# Tuning an antibody against a YCII-related domain-containing protein

The target is a YCII-related domain-containing protein from Hyphomicrobiales: MAGNDGPRETTAPTIFHCRLIPPRPDFAFTLTEEERELMGRHADYLRGKLAEGTMILAGPVADPAGPWGLLILRVGSEAEARAVTDGDPVSNSGRGFRYEILPLISAIL

The starting antibody Fv, numbered sequentially along each chain: VH: EVQLQQSGAELVKPGASVKLSCTASGFTLTFYELHWVKQRPEQGLEWIGRINFYNGKTKYDPKFQGKATITADTSSNSAYLQLSSLTSEDTAVYYCSRMLPLIYEDYWGQGTLVTVSA VL: DIQMTQSPSSLSASLGGKVTITCKASQDVKKFVAWYQHKPGKGPRLLIHYTKSLQPGIPSRFSGSGSGRDYSFSISNLEPEDIATYYCLQDRSLYTFGGGTKLEIK

Predicted structure:
């Protein structure tokens, strides 16, 4: 009757809002040479996640208090979302970047 | 849709000045840098300078200091390139561009032809 | 201050073929090199930034490589829409375009 009784039941969120907080509010406009190199590696990392289907989109948010990075991830758990953000070169740079991760309650895609 | 719409072609005399405009639609310039690029006939592209809309600061290629002045008007979502003391060397197509943004997307205007002729 | 010497100034190649364009910087540009496509009557289009990072929507048949002062850009499986002039750009210190390479397909 129901054509889909075989899959494992999962209620875990699969879409995560990730906010990349830069080390300072004017970061986007005051990049040092080293920071520009880092942001290049960051961009390459995110493009890889986009190509894998792990990331749905990313972009800088035009916040009056200073731009910050948005990532929308599609992964199977918060632990997987954390693994993705921990793998970002910015997270391993020691420069004060921070990710905040929150699941979406629901998504319209 | 993000677009940069440039003002129309200009025919001007040597020694005069001209002011070109570039208007953004689909986004607000406040959080961006806008660049101006020159292309002379039979020549490649030359970067002129840029303005940072967040802090109002400009930078120029040294070859264009004194020649070019870049300004912005956030209320009209526009940037301007003024070229002074025009000579035949200023005959070119001038592009505005949102070059190399934070996530390396860029957009270019359609170009404005300036012809300096006696 | 930083110069970009682009070679060759023009190319002619067959459909389906491969071409390679080079740029040499006057000093180390630390991989801050981009590649642009420019067609008459249109604004330039960014293809590659930071040496090898493709822009969204740019096919993988476009590629870049290099380090230090020496950079390369290649197009494989050439298509008719690839007829254009291509430019390198350094953005380590201010912005400097290479002289351009006009690509024709015969």

All structures and outcomes here come from computation, not from experimental measurement.

## What happens when heavy-chain Leu34 becomes Val?

This candidate is predicted to bind more tightly than the starting antibody. Neither side chain at this CDR-H1 position makes steady contact with the target, and a few contacts elsewhere disappear, so the contacts don't explain the gain. Val34 is kept in the template, the best design so far, from which each new candidate is made and against which it is compared.

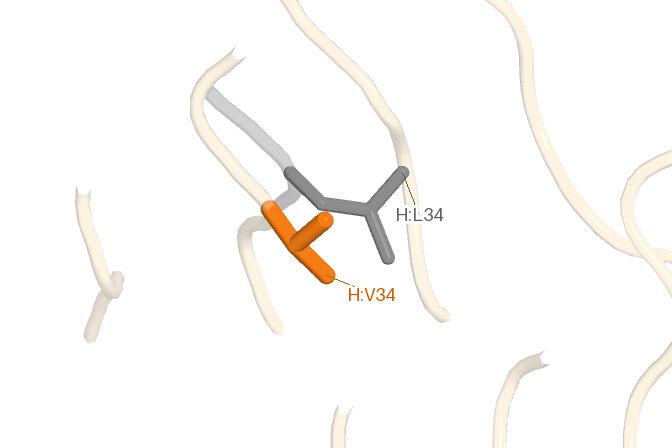
Heavy-chain Leu34 to Val, with the old side chain gray and the new one orange; target residues, blue in these close-ups, are too distant to appear here. The close-ups each come from a single predicted structure, whose polar contacts are dashed; the description keeps to bonds found in a majority of the models.

## How do heavy-chain Tyr54 to Arg and Tyr104 to Phe fare with light-chain Asp91 to Tyr?

Predicted binding is far weaker, and the antibody can no longer be placed reliably on the target. In the template, heavy-chain Tyr54 rests against the target's Phe29, Tyr104 grazes its Arg36, and light-chain Asp91 holds that arginine through a salt bridge and a backbone hydrogen bond. A bulky ring may fit poorly in place of Asp91, but no single mutation can be blamed.

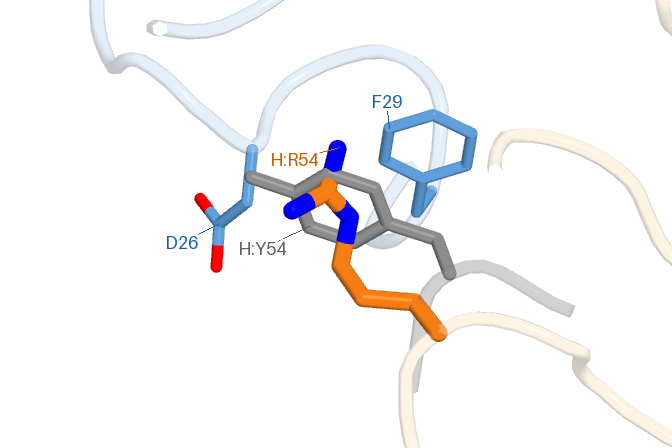
Heavy-chain Tyr54 to Arg, laid onto the template's pose near target Asp26 and Phe29.

## What does heavy-chain Phe31 to Leu do?

The candidate is predicted to bind more weakly. Phe31, in CDR-H1, lies across the target's Phe29, Ala62, Asp63 and Pro67, while leucine reaches only Phe29 and Ala62. Contacts elsewhere shift in both directions. Losing the nonpolar contact with Pro67 may be part of the cost, and Phe31 stays.

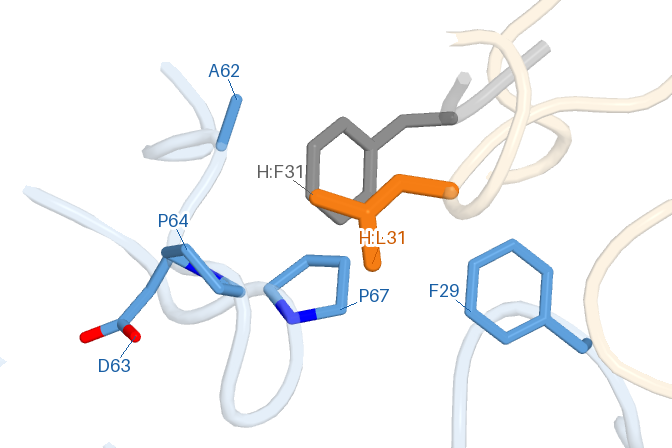
Heavy-chain Phe31 to Leu beside target Phe29, Ala62, Asp63, Pro64 and Pro67.

## And light-chain Lys30 to Tyr?

Weaker binding is predicted here too. Lys30, in CDR-L1, only brushes the target's Glu33, and tyrosine finds no lasting partner. Opposite charges attract even without close contact, so removing a positive charge beside this acidic helix probably hurts. The mutation is dropped.

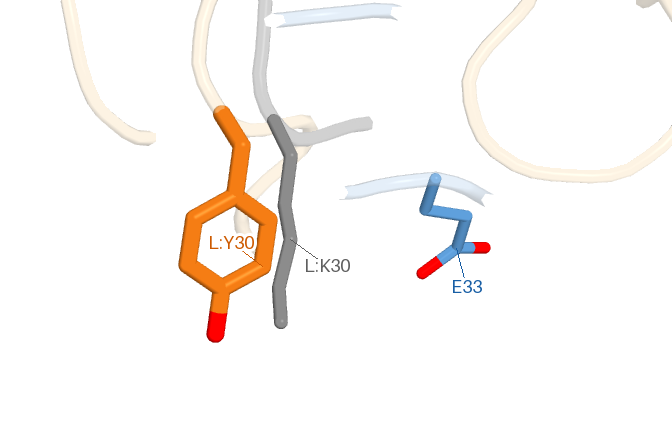
Light-chain Lys30 to Tyr near target Glu33.

## What comes of heavy-chain Asn52 to Leu?

Predicted binding is essentially unchanged. Asn52, in CDR-H2, sits at the edge of the target's Phe29. A nonpolar side chain could suit that ring, but leucine makes the same glancing contact, so the template keeps asparagine.

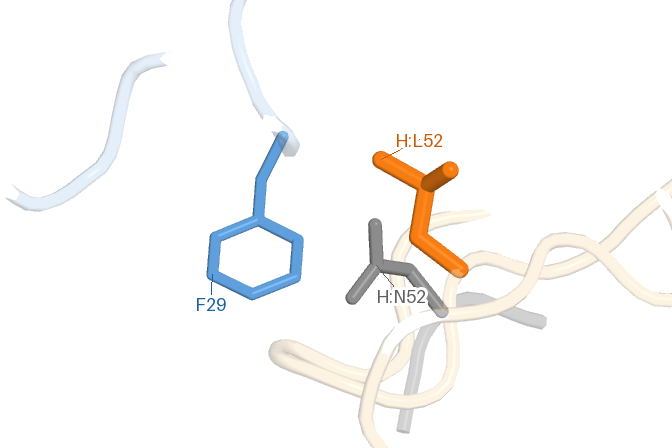
Heavy-chain Asn52 to Leu near target Phe29.

## What about heavy-chain Tyr54 to Arg with light-chain Ser53 to Thr and Asp91 to Tyr?

This combination is predicted to bind much more weakly, with no dependable binding arrangement. Light-chain Ser53 had only a marginal contact with the target's Asp44, and threonine is a conservative replacement. Suspicion falls on heavy-chain Arg54 and light-chain Tyr91, which have now appeared together in both collapses, though their effects cannot be separated.

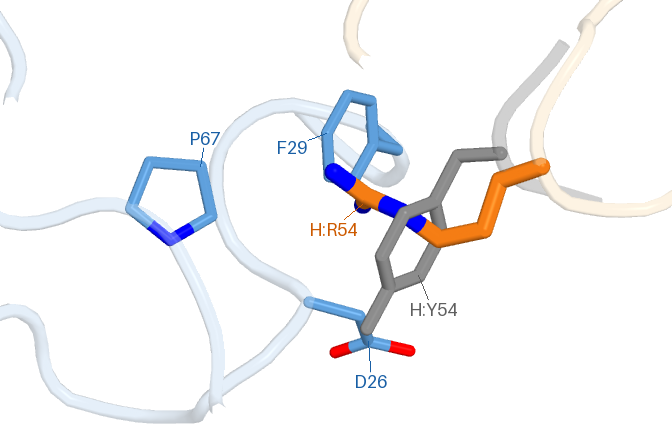
Heavy-chain Tyr54 to Arg, overlaid on the template's pose with target Asp26, Phe29 and Pro67.

## Where do heavy-chain Asn52 to Ser, Tyr54 to Ile and Leu102 to Asn lead?

They lead to far weaker predicted binding. Leu102, in CDR-H3, nestles among the target's Phe27, Ala28, Leu31, Met39 and Pro60, while asparagine retains only Leu31. Ser52 loses its faint contact with the target's Phe29, and Ile54 still meets that ring. A polar amide in a greasy pocket is the likeliest cause, although it was not tested alone. The template stands.

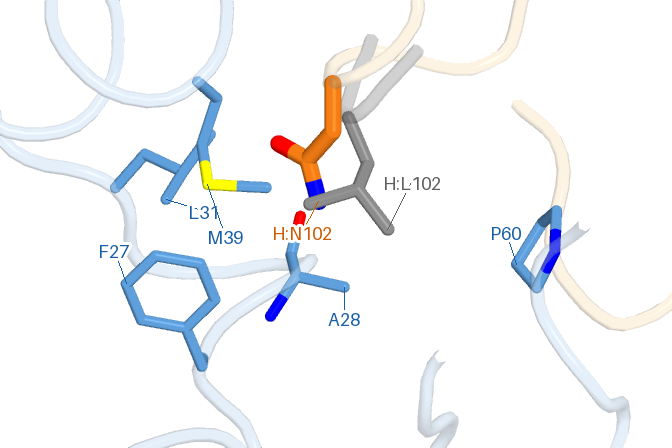
Heavy-chain Leu102 to Asn among target Phe27, Ala28, Leu31, Met39 and Pro60.

## How does light-chain Lys30 to Arg fare?

With arginine, the antibody is predicted to bind more tightly. Where lysine skimmed the target's Glu33, arginine lies against it and forms salt bridges with both Glu33 and Glu34. Its longer reach and broad charged tip appear well suited to neighboring carboxylates, which fits the earlier loss with uncharged tyrosine. Arg30 joins the template.

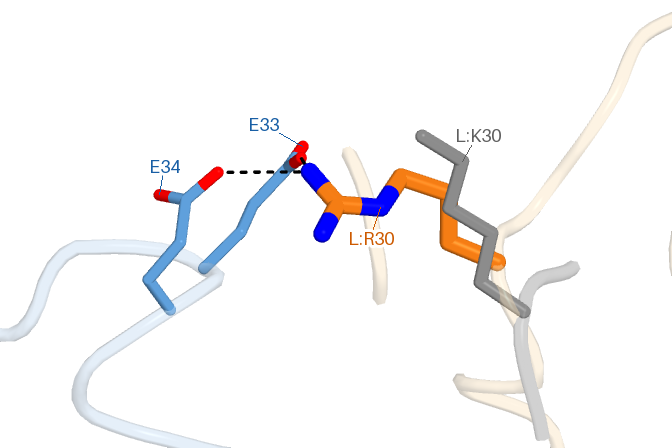
Light-chain Lys30 to Arg with target Glu33 and Glu34.

## What does heavy-chain Phe31 to Ile do?

It leaves predicted binding about where it was. Isoleucine gives up the target's Phe29 and Asp63 but keeps Ala62 and, unlike leucine, Pro67. Meanwhile heavy-chain Tyr54 gains contact with the target's Asp26 and Ala65, including a hydrogen bond to the Ala65 backbone. These gains may offset the losses. The template retains Phe31.

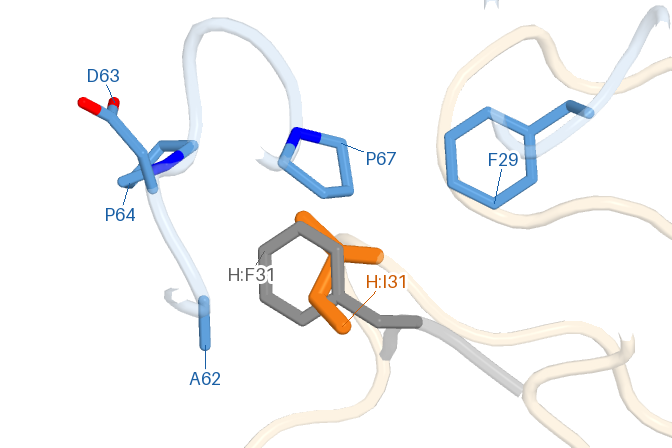
Heavy-chain Phe31 to Ile beside target Phe29, Ala62, Asp63, Pro64 and Pro67.

## What follows from heavy-chain Met99 to His and Tyr104 to Phe, plus light-chain Val29 to Leu?

Little changes in predicted binding, and none of these mutations is kept. Heavy-chain position 99 and light-chain position 29 have no steady hold on the target before or after. Heavy-chain Phe104 loses tyrosine's fleeting contact with the target's Arg36. Since Phe104 is tolerated here, it seems an unlikely cause of the earlier collapse that included it.

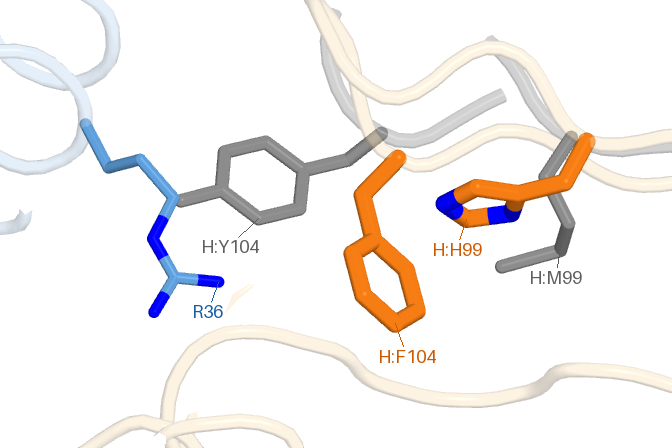
Heavy-chain Tyr104 to Phe and Met99 to His, with target Arg36.

## How about heavy-chain Phe31 to Tyr, Tyr54 to Ile and Asn55 to Tyr?

The candidate is predicted to bind more weakly and is set aside. Tyr31 keeps the target's Phe29, Ala62 and Pro67 but loses Asp63. Ile54 preserves contact with Phe29, and Tyr55 leans on that ring where asparagine hardly reached it. Light-chain Ser53 also gains a hydrogen bond to the target's Asp44. These contacts offer no clear reason for the decline.

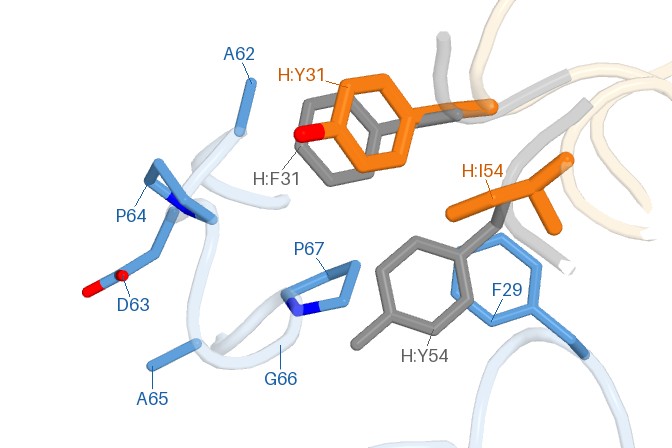
Heavy-chain Phe31 to Tyr and Tyr54 to Ile, with target Phe29 and the loop from Ala62 to Pro67.

## What do heavy-chain Glu33 to Val, Leu100 to Phe and Ile103 to Thr bring?

Tighter binding is predicted, and all three enter the template. In CDR-H3, Leu100 scarcely reached the target's Pro60, whereas phenylalanine spreads across Ala28, Phe29, Pro60 and Pro67. Thr103 also meets Pro60, where isoleucine had no steady contact. Heavy-chain position 33 makes no lasting contact either way.

Nearby, heavy-chain Pro101 picks up the target's Phe29, Tyr54 reaches Asp26, and Tyr104 hydrogen-bonds to Arg36. A larger ring covering a nonpolar surface is an appealing explanation, but the credit belongs to the set.

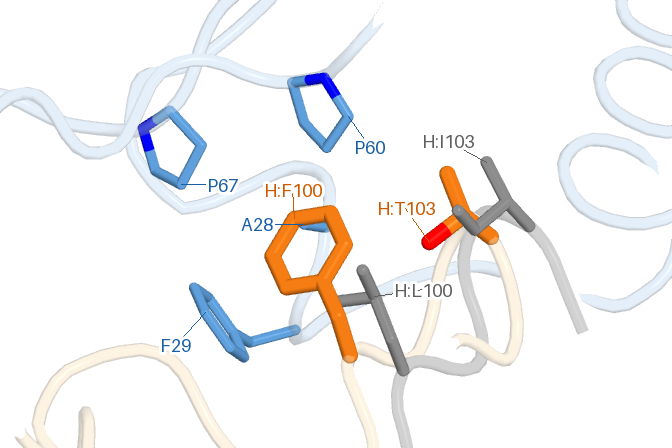
Heavy-chain Leu100 to Phe and Ile103 to Thr against target Ala28, Phe29, Pro60 and Pro67.

## What happens with light-chain Asp91 to Asn?

The candidate is predicted to bind about as well as the template, which keeps Asp91. In CDR-L3, asparagine preserves the backbone hydrogen bond to the target's Arg36 and replaces the salt bridge with another hydrogen bond. Despite some lost packing elsewhere, this seems sufficient. Compact size and hydrogen bonding may matter more here than charge.

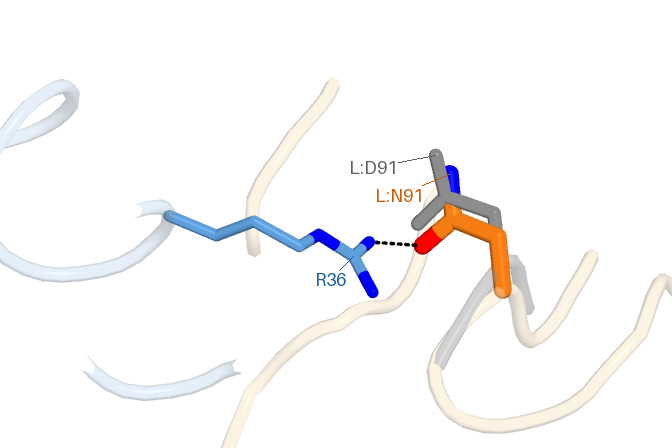
Light-chain Asp91 to Asn beside target Arg36.

## And heavy-chain Phe31 to Glu?

Predicted binding becomes far weaker, and no trustworthy complex emerges, so Phe31 remains. Its ring covers the target's Phe29, Ala62, Asp63 and Pro67. Glutamate would bring a negative charge onto a mostly nonpolar patch and close to Asp63, so both burial of the charge and repulsion could contribute.

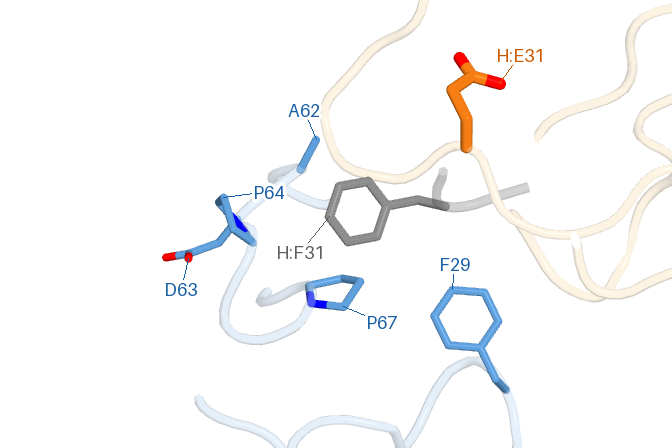
Heavy-chain Phe31 to Glu, placed on the template's pose near target Phe29, Ala62, Asp63, Pro64 and Pro67.

## What if heavy-chain Phe31, Asn52 and Thr58 all become Ile?

This candidate is predicted to bind more tightly and becomes the template. Ile31 trades the target's Phe29 and Asp63 for Pro64 while keeping Ala62 and Pro67. Ile52 settles against Phe29, which asparagine only grazed, and position 58 remains without steady contact. Heavy-chain Tyr54 gains the target's Gly66 and a hydrogen bond to the Ala65 backbone, although heavy-chain Phe100 loses Phe29 and light-chain Tyr50 loses Gly40.

Ile31 alone was neutral in an earlier template. It may work better with Ile52 covering the ring it vacates, but the contributions are not isolated.

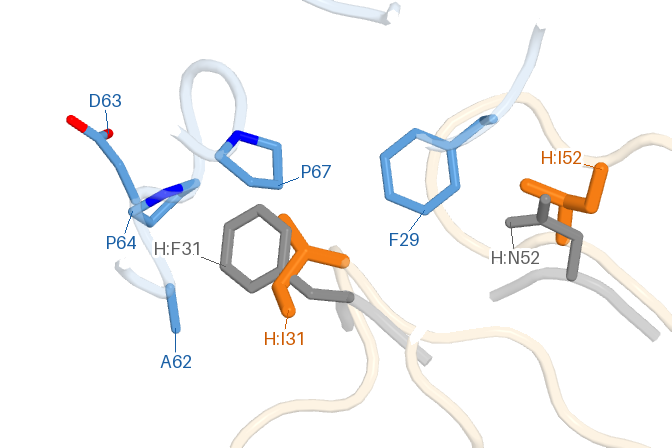
Heavy-chain Phe31 to Ile and Asn52 to Ile with target Phe29, Ala62, Asp63, Pro64 and Pro67.

## How does heavy-chain Tyr54 to Asp fare with light-chain Phe32 to His and Ser53 to Lys?

The result is much weaker predicted binding, without a credible placement on the target. Heavy-chain Tyr54 had contacted the target's Asp26, Phe29 and Gly66 and hydrogen-bonded to Ala65. Aspartate is shorter and could repel Asp26. Light-chain Phe32 lay against the target's Glu33 and Arg36, while Ser53 was just within reach of Arg47, which lysine might repel. Any of these mutations could contribute, and none is kept.

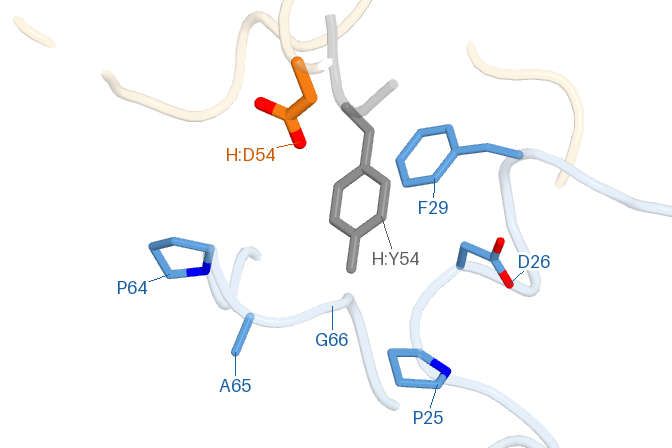
Heavy-chain Tyr54 to Asp, superimposed on the template's pose near target Pro25, Asp26, Phe29, Pro64, Ala65 and Gly66.

## What this target wants from a binder

The best design carries heavy-chain Ile31, Val33, Val34, Ile52, Ile58, Phe100 and Thr103, along with light-chain Arg30. It is predicted to bind far more tightly than the starting antibody, with a confidently modelled interface.

Its sequence is: VH: EVQLQQSGAELVKPGASVKLSCTASGFTLTIYVVHWVKQRPEQGLEWIGRIIFYNGKIKYDPKFQGKATITADTSSNSAYLQLSSLTSEDTAVYYCSRMFPLTYEDYWGQGTLVTVSA VL: DIQMTQSPSSLSASLGGKVTITCKASQDVRKFVAWYQHKPGKGPRLLIHYTKSLQPGIPSRFSGSGSGRDYSFSISNLEPEDIATYYCLQDRSLYTFGGGTKLEIK

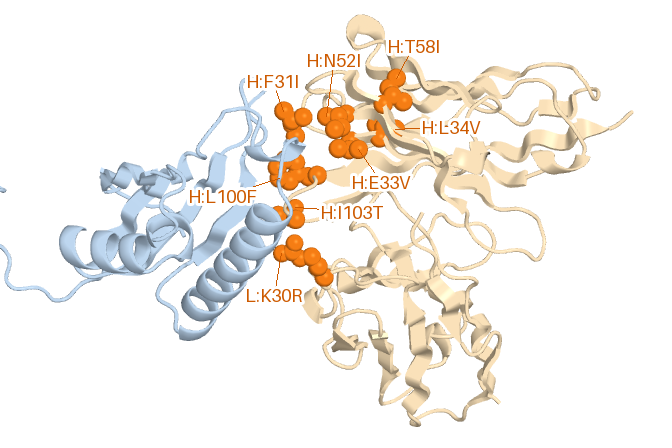
The final complex, with the target pale blue, the antibody pale orange and the mutated side chains as orange spheres.

The predictions favor largely nonpolar heavy-chain side chains over the target's hydrophobic surface. Leu102 fits among the target's Phe27, Ala28, Leu31 and Met39, while Phe100 spans Ala28, Pro60 and Pro67, with Thr103 also at Pro60. Heavy-chain Ile52, Tyr54 and Pro101 surround the target's Phe29, and Tyr54 adds a hydrogen bond to the Ala65 backbone. At heavy-chain position 31, isoleucine or phenylalanine suits the target's Ala62 and Pro67 better than leucine does.

On the light chain, the predictions favor positive charge facing the acidic helix. Arg30 forms salt bridges with the target's Glu33, Glu34 and Glu37, and Arg92 pairs with Glu33. The target's Arg36 is met by light-chain Phe32, a hydrogen bond from heavy-chain Tyr104, and a compact polar residue at light-chain position 91, either aspartate or asparagine.

The clearest things to avoid are glutamate at heavy-chain position 31 and tyrosine in place of the positive charge at light-chain position 30. The predictions also disfavor replacing heavy-chain Tyr54, especially with a charged residue, making heavy-chain position 102 polar, or putting tyrosine at light-chain position 91, though these warnings rest on combined mutations.